Fitting a nanobody to the helices and strands of ScmD

A binder at this site on the SynChlorMet cassette protein ScmD faced a mixed chemical problem. Greasy helical side chains, which favor being buried, lay among aspartates and beside a strand with polar backbone groups. Covering the greasy surface meant also finding partners for any polar groups cut off from water.

The target sequence was: MDVSLVYRKNERFVEKAIGEEKVLVPLTDNVADMNKVYNLNEVASFIYDAIDGVKSMADLKSVLLENYEVTEEVALNDIKYFITDMVDKGVLSIKS

The starting binder was a 112-residue nanobody: EVQLVESGGGLVQAGGSLRLSCVASGIDIDDDPMAWYRQPPGNERDWVATIMPIIAMYADSVKGRFTVSRDNAKNTLYLQMNSLEPEDTATYYCWDIDNKIWGQGTLVTVSS

Structure prediction before any mutation:
Amino acid sequence: MDVSLVYRKNERFVEKAIGEEKVLVPLTDNVADMNKVYNLNEVASFIYDAIDGVKSMADLKSVLLENYEVTEEVALNDIKYFITDMVDKGVLSIKS
Amino acid sequence: EVQLVESGGGLVQAGGSLRLSCVASGIDIDDDPMAWYRQPPGNERDWVATIMPIIAMYADSVKGRFTVSRDNAKNTLYLQMNSLEPEDTATYYCWDIDNKIWGQGTLVTVSS
């Protein structure tokens, strides 16, 4: 996975913060698909908020390391897995 | 030789709790991205929860009731299920995302 890649949010997903966590709700044909509602814990929510269509995966790693006491290896791996999972779910895509 | 084995399923009344375990053998799941899925009778396998070293995500249908966790020393993934509803009735599977290995499944039946 190329850490220089930049990802963007799919605009069909509406986000709602609930405390430090977040709920992602897809709107398809003006209807929420409740089978594709995703709840993100605090750390997942933080990473999702940092995705701005400008920061690369490497930049997201640096932001996570500045805000959480984790090793560089853990930070990079979690971001890789999170982004891969979000792309598979249609929440994120590679910016073109 | 490499396998994931779920346990802890059974019959429980609505409002009850169960804790599912997924024990890995032949591989080390320490810090692997892992998931729980469930397959209700006659339906597709649905995503329930995903856990990574510091990230966790949940389907809306289980948020606030289910908690995914792991114990690396025991090579085991857990799903704590509280406030169970009849709609939670399903066979529950663990999934190792990187190694692409499914467990054998454990049946949970929630009676009203």

Residues are numbered sequentially along each chain, without an antibody numbering scheme. All structures here were modeled, so every effect on binding is a prediction and none is a measurement.

At the start, the binder's CDR2 loop made most of the contacts. Its residues 52 to 55 met the target's helices, while 56 and 58 formed backbone hydrogen bonds with target N41 and N39. CDR1, CDR3 and the framework also contributed. Each trial made one substitution in the incumbent, the best design up to that point.

Trial 1. I97Y, in the binder's CDR3, ranked higher than the starting design. The isoleucine had made no lasting contact with the target, whereas the longer tyrosine just grazed target D85. Elsewhere, the backbone of binder I55 lost a hydrogen bond to target D78, and that of binder Y58 lost one to target N39. A hydroxyl suits the neighborhood of an aspartate, but so faint a contact hardly explained the gain. I97Y was carried forward.

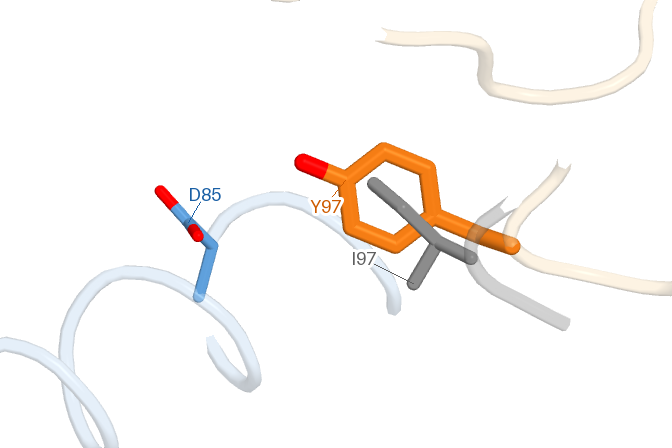
I97Y beside target D85, with the old side chain in gray, the new one in orange and the target's residues in blue. In every panel, a dashed line is a polar contact in that particular model; the text counts only contacts that most of the models share.

Trial 2. A56P, in CDR2, was predicted to bind far more weakly. The alanine had rested against target N41 and paired with it backbone to backbone. With proline, the complex could not be modeled with confidence. Proline has no backbone NH to donate and restricts the chain's shape, either of which could have disrupted the pairing. A56 stayed.

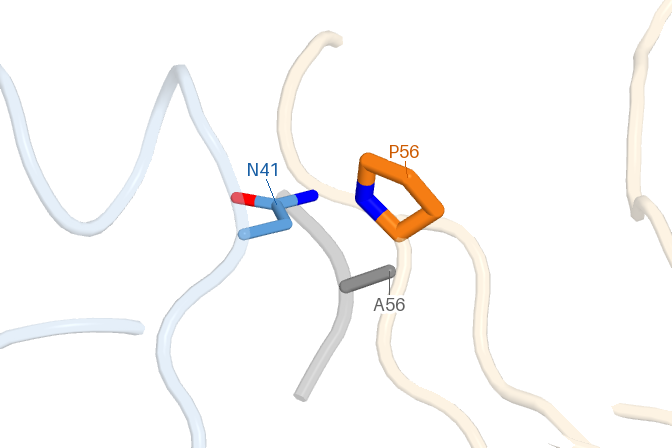
A56P and target N41.

Trial 3. P33V, in CDR1, ranked far lower than the incumbent. The proline had sat against the ring of target Y81, and the valine variant had no reliable placement on the target. Valine is also nonpolar, but it branches right next to the backbone and may have fitted the space badly. It was discarded.

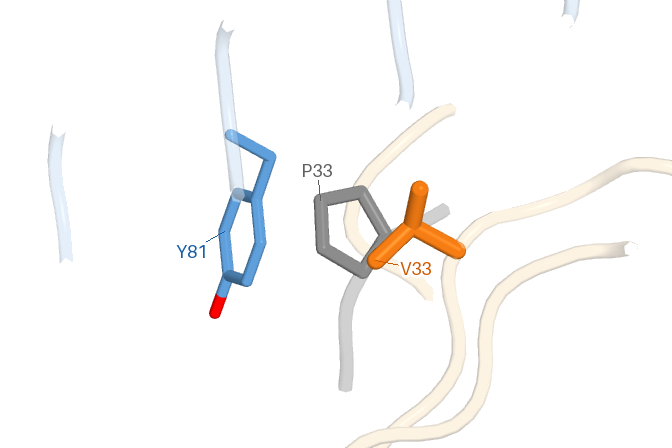
P33V and target Y81.

Trial 4. P33L gave a far poorer predicted binder. Again the proline's contact with target Y81 gave way to an uncertain complex. Leucine branches farther out than valine, so early branching alone could not account for both results. Too much bulk, or the loss of proline's rigidity, might have.

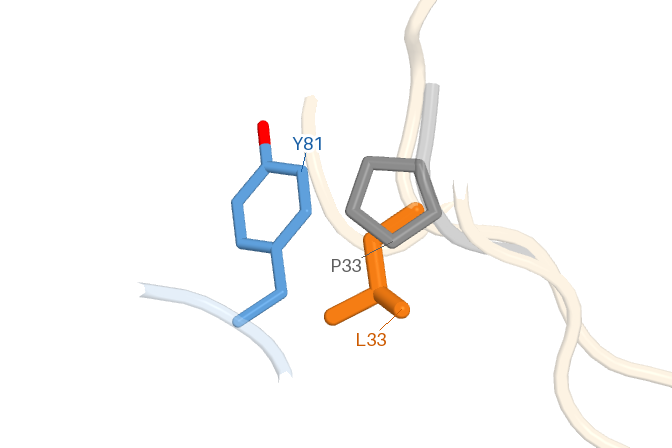
P33L and target Y81.

Trial 5. With P33Y, the design ranked far lower. A tyrosine could in principle have stacked on target Y81 where the proline had been, but no dependable binding arrangement emerged. Its large ring may have lacked room, and the incumbent kept P33.

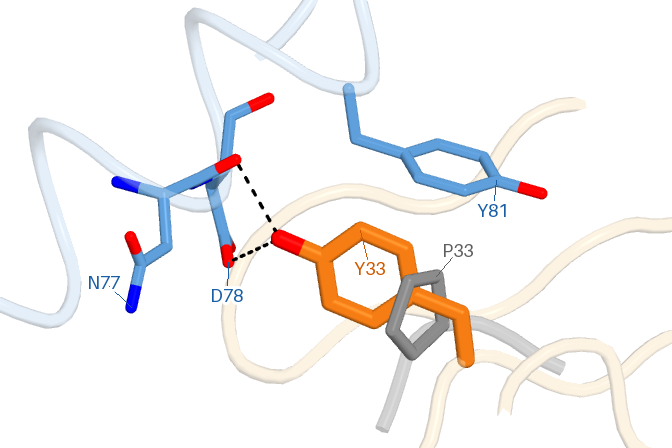
P33Y with target N77, D78 and Y81.

Trial 6. I55F, in CDR2, was predicted to bind much more weakly. The isoleucine had nestled among target A44, I47, D78 and F82, a largely hydrophobic recess in the helical surface. The phenylalanine variant could not be placed confidently. Since both residues are greasy, the likely trouble was shape, with a broad, flat ring replacing a compact branched chain. I55 was retained.

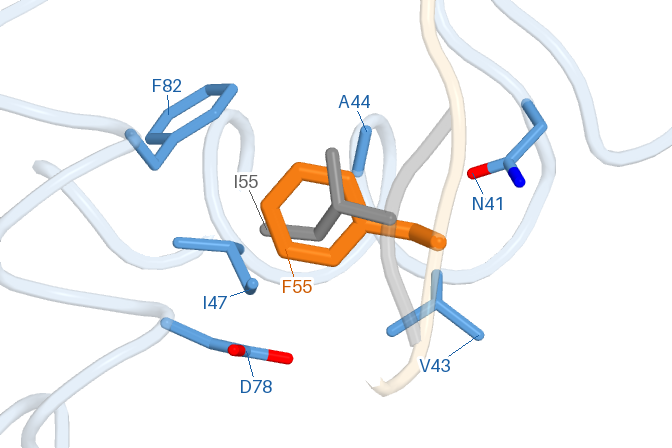
I55F among target N41, V43, A44, I47, D78 and F82.

Trial 7. M52F, also in CDR2, ranked lower. Methionine had touched target D78 and Y81; phenylalanine kept Y81 but exchanged D78 for F82 and D85. Binder P53 moved its contact from target V74 to Y81, and binder Y58 regained a hydrogen bond to target N39. In the framework, W47 lost touch with target K89, and D60 lost its backbone pairing with target V37. The rigid ring seemed to shift the wider interface at a net cost, and it was dropped.

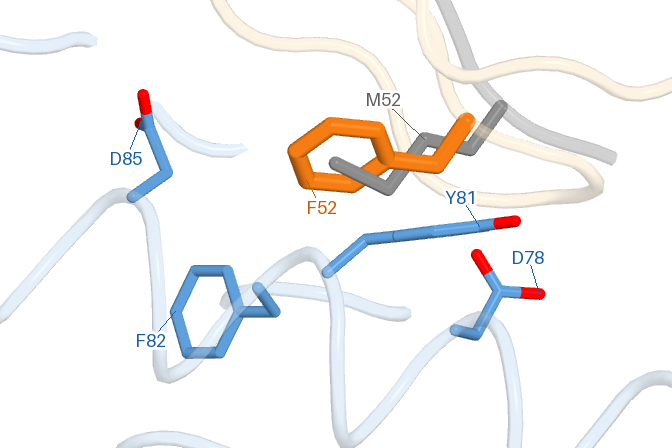
M52F with target D78, Y81, F82 and D85.

Trial 8. P33A ranked about level with the incumbent. Alanine lay against target Y81 just as proline had. This suggested that proline's rigidity was dispensable, and that valine, leucine and tyrosine had projected too far into a tight space. With no gain from the exchange, P33 remained.

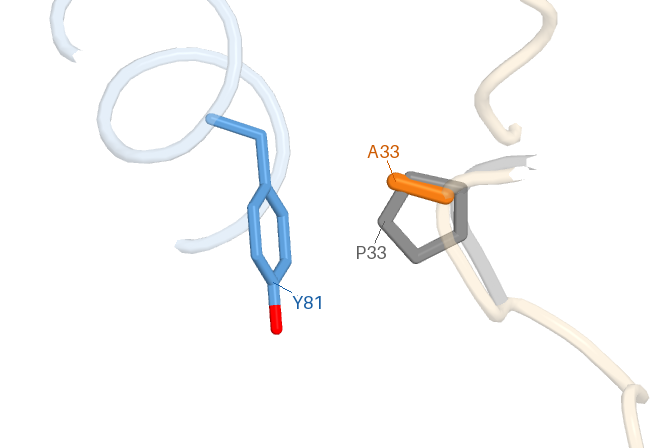
P33A and target Y81.

Trial 9. M57L, in CDR2, made a poorer predicted binder. Methionine had spanned target L40, F82 and D85, but leucine reached only L40. Binder M52 also lost contact with target D78. Methionine's longer, unbranched chain apparently bridged strand and helix in a way leucine could not, so it stayed.

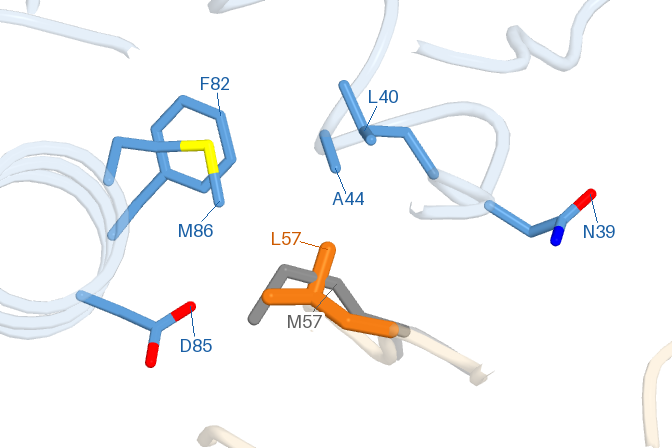
M57L with target N39, L40, A44, F82, D85 and M86.

Trial 10. A56I was predicted to bind far more tightly. Like alanine, isoleucine leaned on target N41 and paired with its backbone, although a further hydrogen bond to that residue disappeared. No new partner accounted for the gain. Isoleucine keeps the NH that proline lacked and favors an extended backbone, so it may have steadied the pairing while covering more of N41. The incumbent now carried A56I and I97Y.

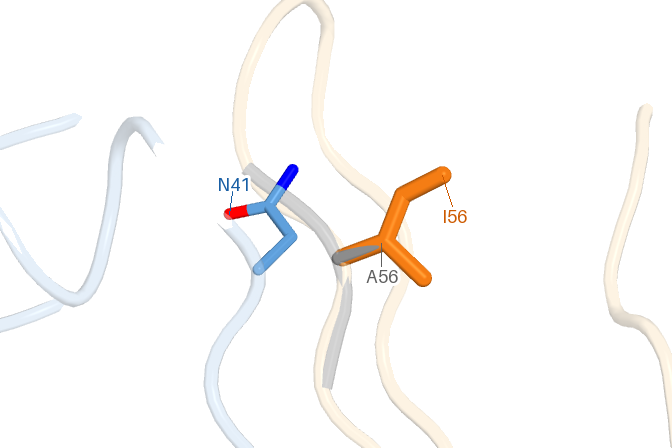
A56I and target N41.

Trial 11. P53F, in CDR2, left the ranking essentially unchanged. Proline had rested on target V74 and D78; phenylalanine kept V74 and met D78 through a backbone hydrogen bond. Next door, binder I54 gained packing against target L64 and lost it against D78. The position evidently had room for a ring, but the exchanges brought no net benefit and P53F was not kept.

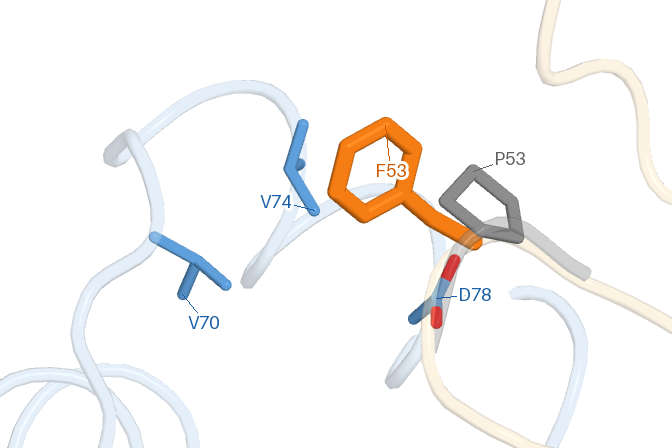
P53F with target V70, V74 and D78.

Trial 12. Y58H, in CDR2, ranked lower. Both residues paired with target N39 backbone to backbone, so the contacts did not explain the drop. Tyrosine's larger ring may have supported the local structure better than histidine's smaller, more polar one. Y58 remained.

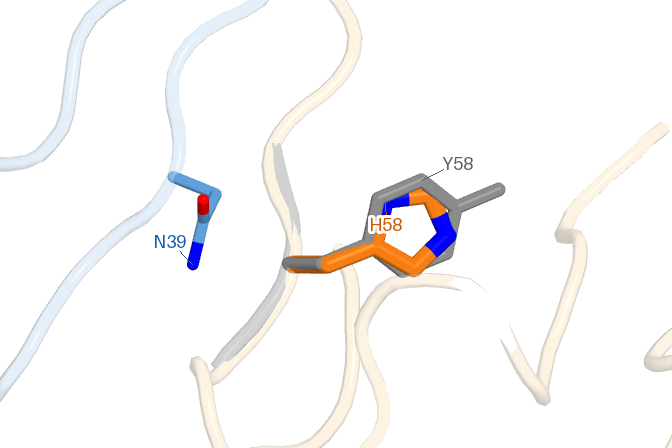
Y58H and target N39.

Trial 13. P53Q produced a better predicted binder. Glutamine preserved the contact with target V74 and replaced proline's packing on target D78 with a backbone hydrogen bond. Removing proline frees an NH, a natural partner for a carboxylate. Yet phenylalanine had also bonded to D78 without a gain, so a more flexible side chain may have mattered too. P53Q joined the incumbent.

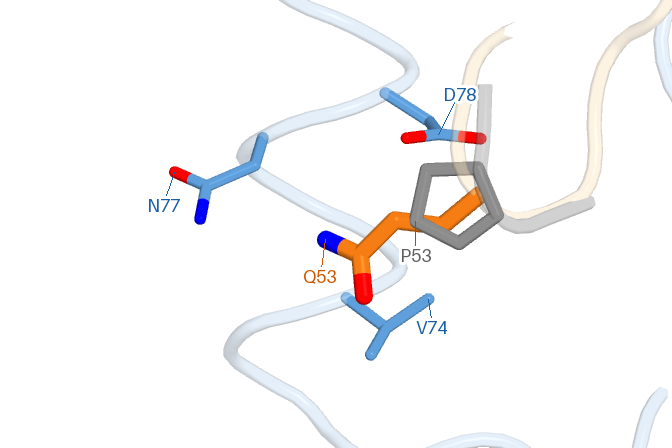
P53Q with target V74, N77 and D78.

Trial 14. M52I was predicted to bind more weakly. Isoleucine touched target D78, Y81 and F82, as methionine did in this incumbent. Binder I55 picked up target V43, but binder Y97 lost a hydrogen bond that it had by then formed with target D85. As with phenylalanine, a stiffer residue at 52 appeared to disturb contacts elsewhere. Methionine was kept.

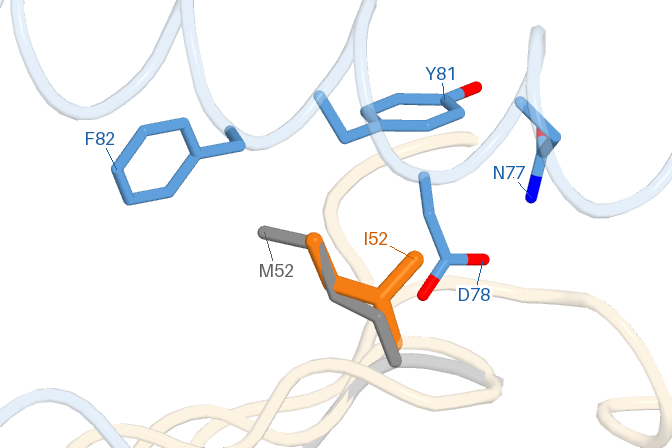
M52I with target N77, D78, Y81 and F82.

Trial 15. Y58E ranked below the incumbent. The backbone pairing with target N39 survived, and binder M57 even gained contact with target D85, leaving no obvious cause for the decline. Glutamate and histidine both removed tyrosine's broad ring, which hinted that it had a supporting role. The substitution was set aside.

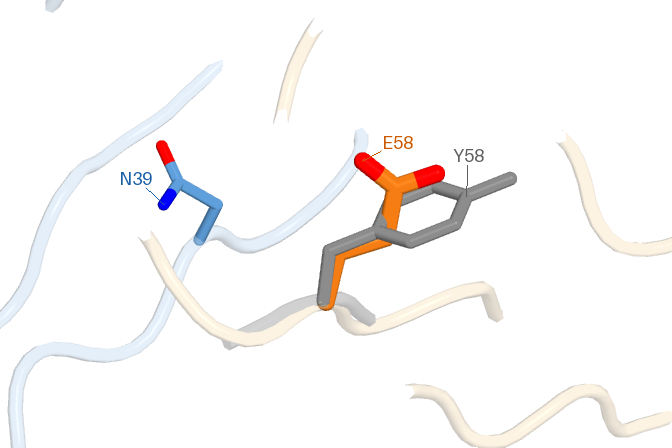
Y58E and target N39.

Trial 16. Q53L was about as good a predicted binder as the incumbent. Leucine kept glutamine's contact with target V74 and its backbone hydrogen bond to D78, and added packing against N77 and D78. Glutamine's amide therefore seemed unnecessary, since a nonpolar chain of similar size served as well. Q53 stayed.

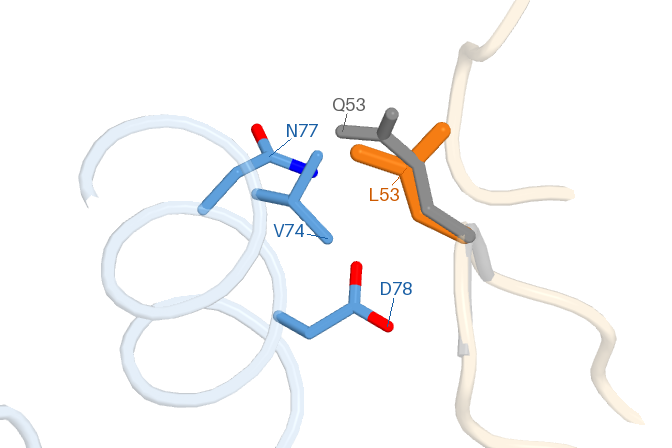
Q53L with target V74, N77 and D78.

The best design overall came from trial 13 and combined P53Q, A56I and I97Y. It ranked far higher than the start, and its interface was modeled with confidence.

Its sequence was: EVQLVESGGGLVQAGGSLRLSCVASGIDIDDDPMAWYRQPPGNERDWVATIMQIIIMYADSVKGRFTVSRDNAKNTLYLQMNSLEPEDTATYYCWDYDNKIWGQGTLVTVSS

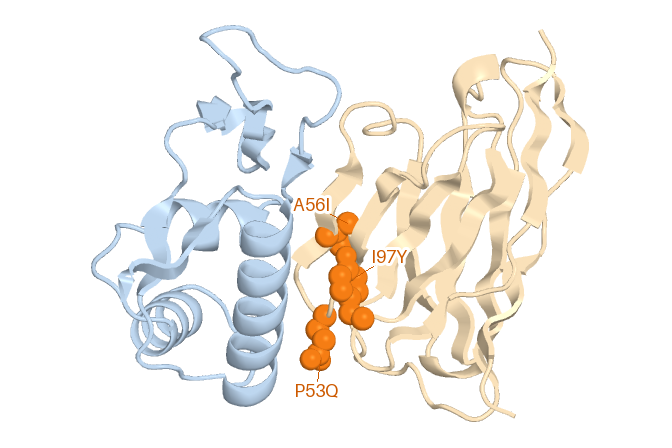
The final complex, with the target in pale blue, the binder in pale orange and the side chains that differ from the start as orange spheres.

For this target, the predictions favored a CDR2 that paired with the strand while filling the helical surface beside it. Binder positions 56 and 58 supplied backbone bonds to target N41 and N39, with isoleucine preferred at 56 and tyrosine at 58. I54 and I55 covered the hydrophobic patch, and the backbone of 53 to 55 hydrogen-bonded to target D78. Flexible methionines suited 52 and 57, on target F82 and its neighbors, while 53 accepted glutamine or leucine. Near target Y81, position 33 called for a compact proline or alanine, and tyrosine at 97 could reach target D85. Binder W47, D60, K63 and D98 added contacts, including a salt bridge from K63 to target E21, but were never varied.

The predictions weighed most heavily against proline at 56, phenylalanine at 55 and bulkier side chains at 33. Less strongly, they disfavored ringed or branched replacements at 52, leucine at 57, and histidine or glutamate at 58.